# Fitting a helical minibinder to a ParB/Sulfiredoxin domain protein

The starting design is a 72-residue minibinder that lays two helices against a ParB/Sulfiredoxin domain-containing protein from Pseudomonadota.

Target: MSKPPKVTTRRADPLQDFYIDRDGHEYSVARLIDDARDLPVFDVPVAAIDLSGEIWSGSNMLELSFHIKKVIDADLNHPILLDWHGAIADGRHRVLKAIVTGQRTIKARRIQWKVTPCRKAGDGA

Starting binder: SNPENQEMIAIVSTLKSAAEELYAQISKMISELLKESGGEVTKEVKELMKLRALVKVPIEFNEYQMEFYRNS

All structures and binding effects here are computed, not measured.

Binder helix 1 runs along target residues S65 to I72 and reaches target V100. Helix 2 covers target M61, L64 and I68, then meets the target's N-terminal loop. Each design is made from, and compared with, the best so far, called the reference. Residues belong to the binder unless marked as the target's.

## The target's N-terminal loop

Problem: Is binding stronger or weaker with Y69->R?

Solution: Weaker, by prediction. Y69, at the end of helix 2, rests on target V7 and hydrogen-bonds to its backbone. The arginine variant has no reliable pose, so losing that anchor is only a possible explanation.

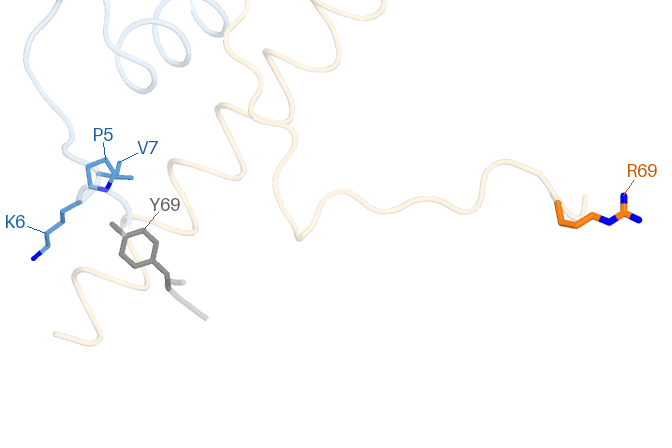
Y69->R laid onto the reference's pose, with the old side chain gray, the new one orange and target P5, K6 and V7 blue. In every panel, a dashed line is a polar contact in that particular model; the discussion ignores those that don't recur across predictions.

## Helix 1 along the target's helices

Problem: True or false: Q25->L costs the binder some binding.

Solution: False; predicted binding rises greatly, and this design becomes the reference. Both side chains only graze target I72, V100 and T101, so the contacts do not explain the gain. Leucine may suit these mostly nonpolar surroundings better than a polar amide does.

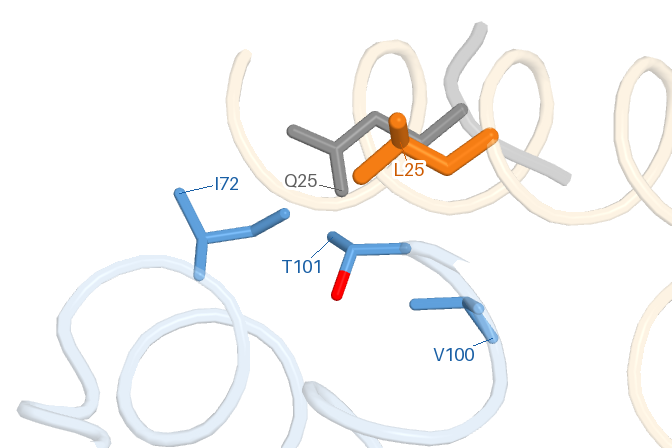
Q25->L beside target I72, V100 and T101.

Problem: Which binds more strongly, the T14->E design or the reference?

Solution: Neither; their predictions look equivalent, and T14 stays. Threonine lies against target K69, whereas glutamate hardly reaches it, so the opposite charges bring no evident benefit.

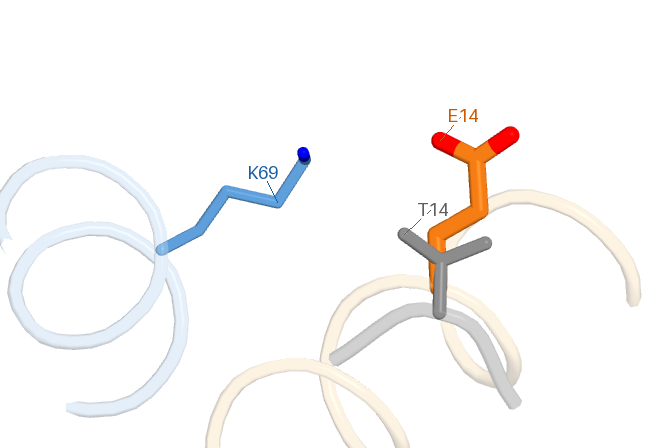
T14->E beside target K69.

Problem: Could L22->V give a tighter hold on the target?

Solution: No, the predicted hold is far looser. L22 nestles among target I68, I72 and V100, while the variant cannot be placed with confidence. Valine may be too short for this hydrophobic patch, and it favors helices less.

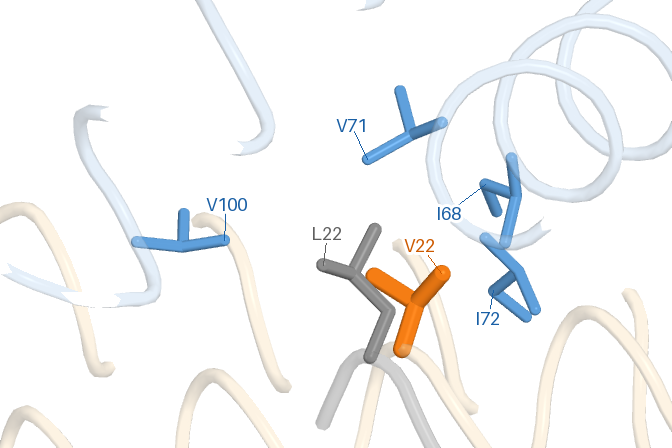
L22->V with target I68, V71, I72 and V100.

Problem: Is E21->Y an upgrade for binding?

Solution: No, it is a large predicted downgrade. E21 leans on target I72, and the tyrosine variant's pose is uncertain. The ring's bulk or the lost charge could be responsible.

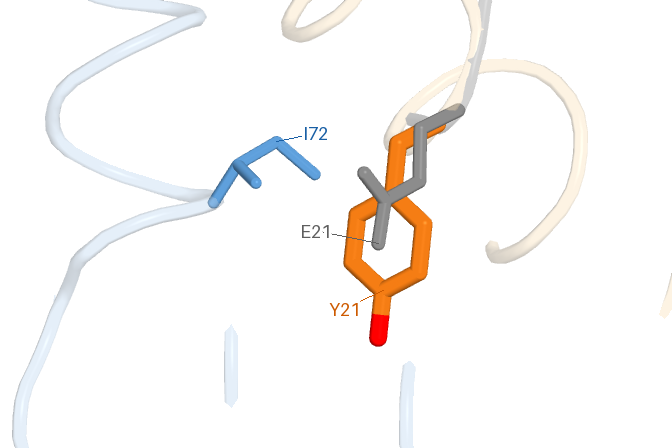
E21->Y laid onto the reference's pose, near target I72.

Problem: Does the binder bind better with L22->M?

Solution: No, computed binding is about the same, so L22 stays. Methionine keeps target I68 and I72 and trades target V100 for V71, while the binder's M29 picks up target V100. A flexible hydrophobic chain with enough reach apparently serves as well as leucine.

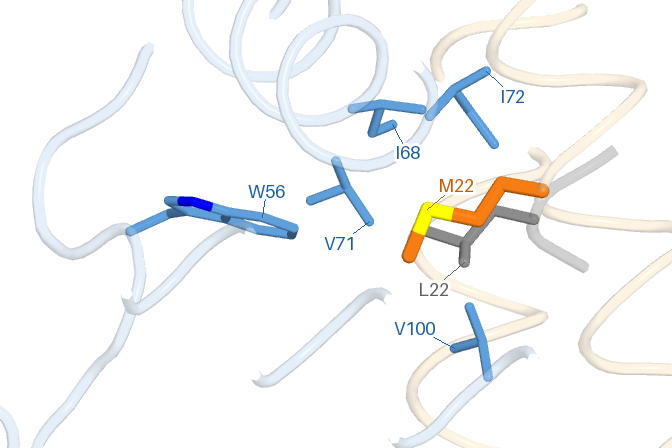
L22->M with target W56, I68, V71, I72 and V100.

Problem: Pick the word for binding with A18->W and L22->F: stronger or weaker?

Solution: Weaker, as modelled. F22 adds target V71 and L96 to leucine's contacts, and position 18 keeps target K69 but swaps target I72 for F66. Nearby, L15 gains target L62 but loses target F66 and K69, and T14 also loses target K69. The rings may shift helix 1, though neither can be blamed alone.

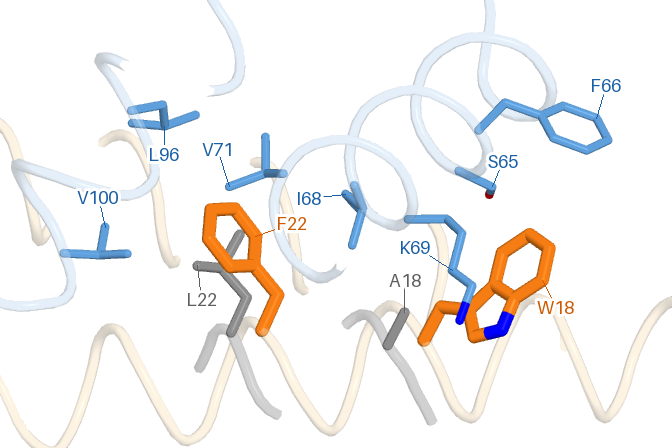
A18->W and L22->F with target S65, F66, I68, K69, V71, L96 and V100.

## Across the two-helix face

Problem: True or false: P58->L sacrifices some binding.

Solution: True, predicted binding falls. P58, in helix 2, touches target L64 and I68, and leucine adds target M61. F61 gains target L62, but L54 leaves target L64. Leucine usually suits a helix better than proline, yet here it may crowd its neighbors.

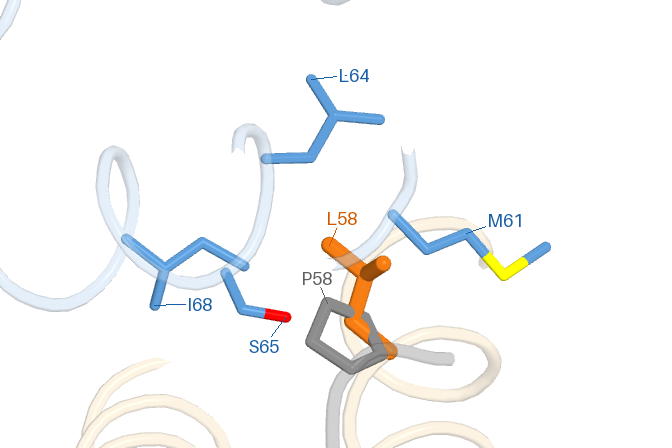
P58->L with target M61, L64, S65 and I68.

Problem: Rank I11->L plus E21->R against the reference: which binds more strongly?

Solution: The reference, by a wide predicted margin. There, I11 contacts target T9 and E21 contacts target I72; the variant has no dependable pose. Both designs that remove E21 fare badly, hinting that glutamate matters, but I11->L may contribute here.

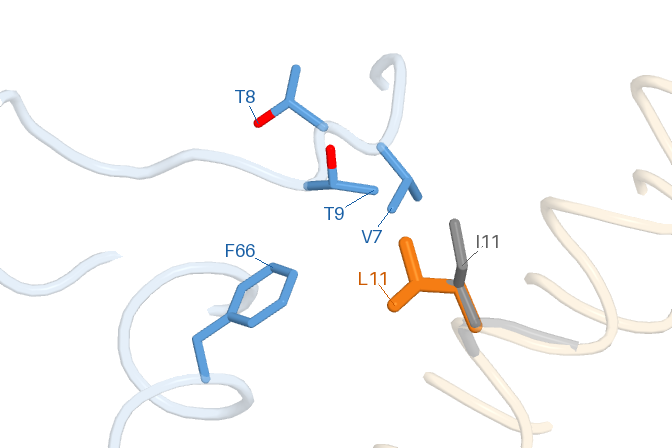
I11->L laid onto the reference's pose, near target V7, T8, T9 and F66.

Problem: Could V57->E tighten the binder's hold?

Solution: Yes, the predicted hold is far tighter, and this design becomes the reference. Valine and glutamate both lie against target M61, so the contacts leave the gain unexplained. Glutamate may favor the helix and turn its charge toward water while its stem covers the methionine.

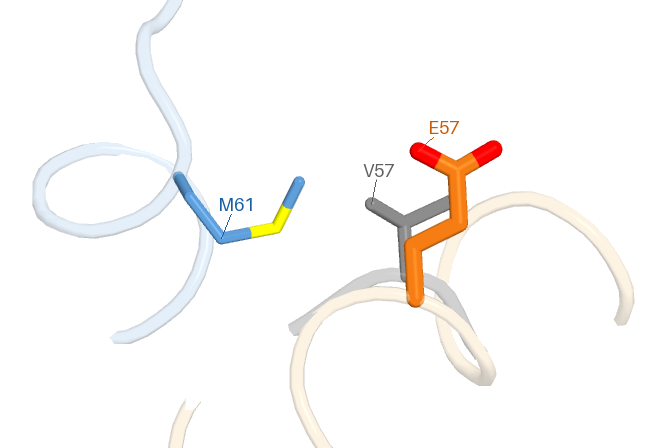
V57->E beside target M61.

Problem: Are L22->F and L51->F together an upgrade?

Solution: No, they are a steep downgrade in predicted binding. F22 adds target W56 and V71 to its contacts. L51 only brushes target W56, L96 and V100, whereas F51 presses on that tryptophan, and L54 loses target L64. Two rings converging there may overfill the space, but their separate effects are unknown.

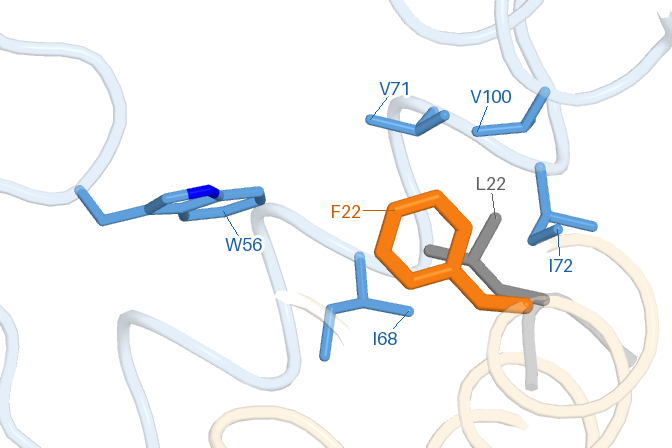
L22->F with target W56, I68, V71, I72 and V100.

Problem: Does the binder bind better with M29->R and P58->N?

Solution: Yes, predicted binding is better, and both join the reference. M29 skims target I99, V100 and G102, while arginine settles onto the latter two. N58 keeps proline's contacts with target M61, L64 and I68, and adds hydrogen bonds to target S65 and the backbone of target M61. F61 also gains target L62. The new bonds plausibly help, but neither replacement is tested alone.

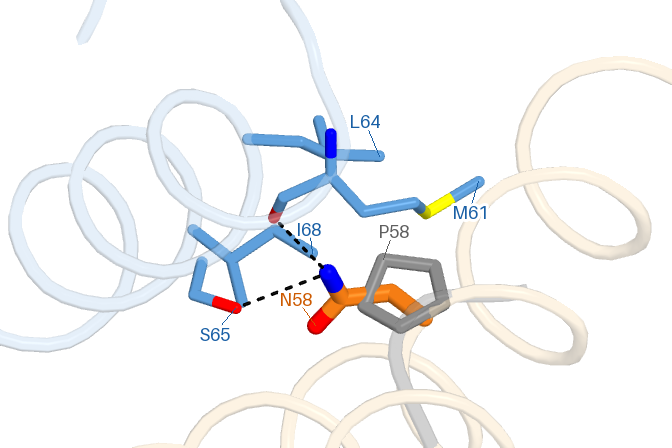
P58->N with target M61, L64, S65 and I68.

Problem: Stronger or weaker: which describes binding with V55->M?

Solution: Neither; the predictions are about equal, so V55 stays. Methionine keeps valine's contact with target I68 and reaches target W56, while L22 gains target V71. Extra contact need not bring extra affinity.

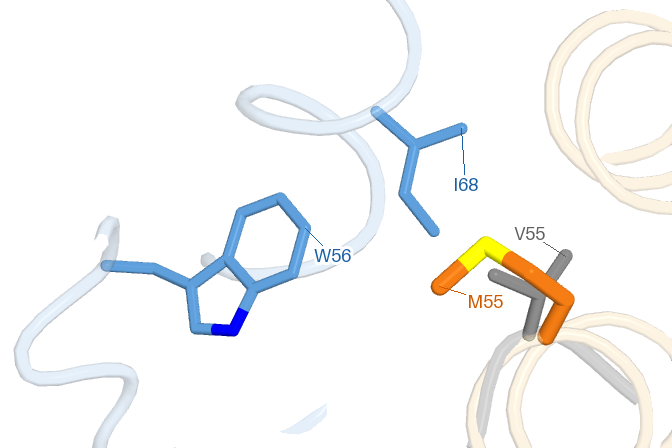
V55->M with target W56 and I68.

## The binder's ends and the patch around target M61

Problem: True or false: P3->E with V12->L costs some binding.

Solution: False; binding is predicted to be retained, though neither replacement is carried forward. Position 3 has no lasting target contact either way, and L12 loses only valine's faint touch on target V7. Both positions seem peripheral.

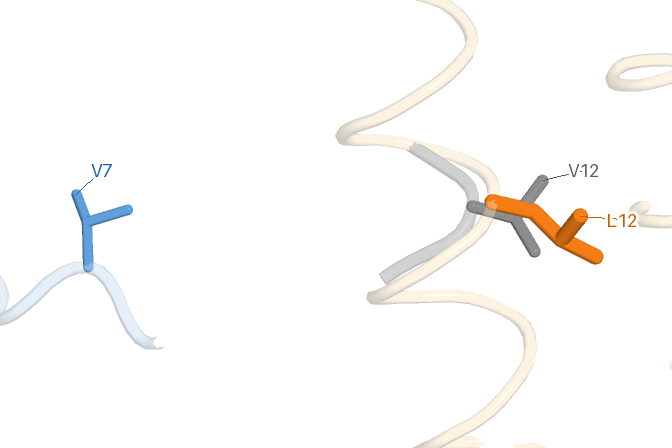
V12->L near target V7.

Problem: Which binds more strongly, the reference or the design with L54->F and F61->K?

Solution: The reference, according to the prediction. L54 sits against target W56 and L64, but phenylalanine merely grazes the latter. F61 covers target M61 and L62, while lysine keeps only the former, and N58 no longer packs against target M61. Thinner hydrophobic cover is a likely cause, from either replacement or both.

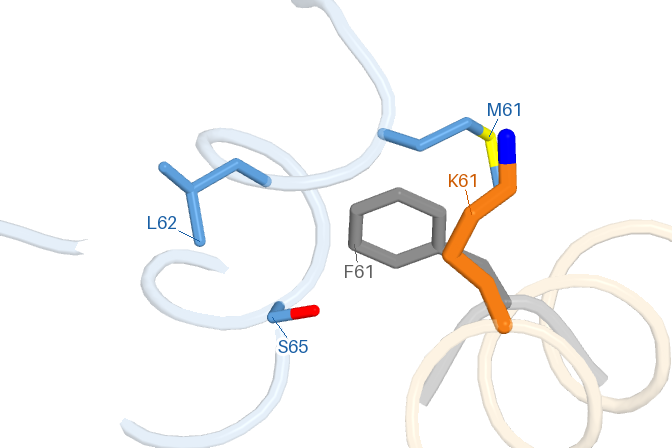
F61->K with target M61, L62 and S65.

Problem: Could Y64->A give a tighter hold?

Solution: No, the expected hold stays similar, and Y64 remains. Tyrosine touches target P4, while alanine makes no lasting contact, suggesting that this ring contributes little.

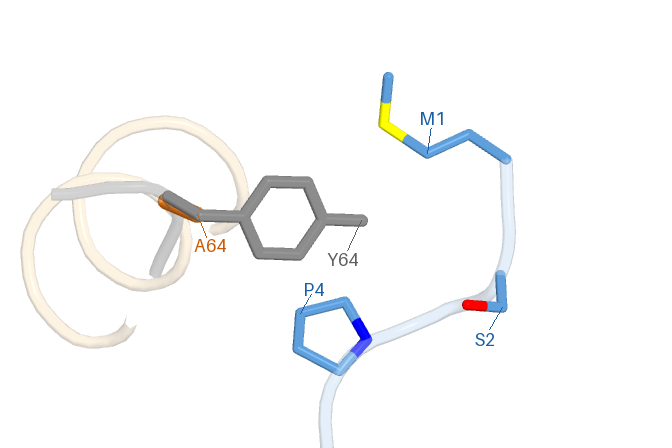
Y64->A near target M1, S2 and P4.

## The whole interface

The best design carries Q25->L, M29->R, V57->E and P58->N, and is predicted to bind far better than the start, with a confidently modelled interface.

Final binder: SNPENQEMIAIVSTLKSAAEELYALISKRISELLKESGGEVTKEVKELMKLRALVKENIEFNEYQMEFYRNS

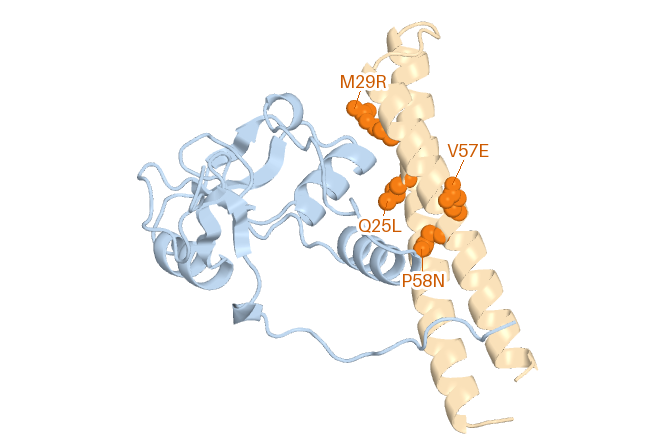
The final complex, with the target pale blue, the binder pale orange and side chains that differ from the start as orange spheres.

The predictions favor a hydrophobic center of moderate bulk: leucine or methionine at 22 against target I68 and I72, and leucine at 25 beside target V100. Around target M61 they favor glutamate at 57, with L54 and F61 retained as nonpolar cover. They also favor, as a pair, a hydrogen-bonding asparagine at 58 and arginine at 29. Positions 3, 12, 14, 55 and 64 tolerate the replacements tried.

The predictions support keeping E21 and Y69, although Y69 is not among the final design's contacts. They argue against valine at 22, leucine at 58, and phenylalanine at 22 combined with another large ring at 18 or 51.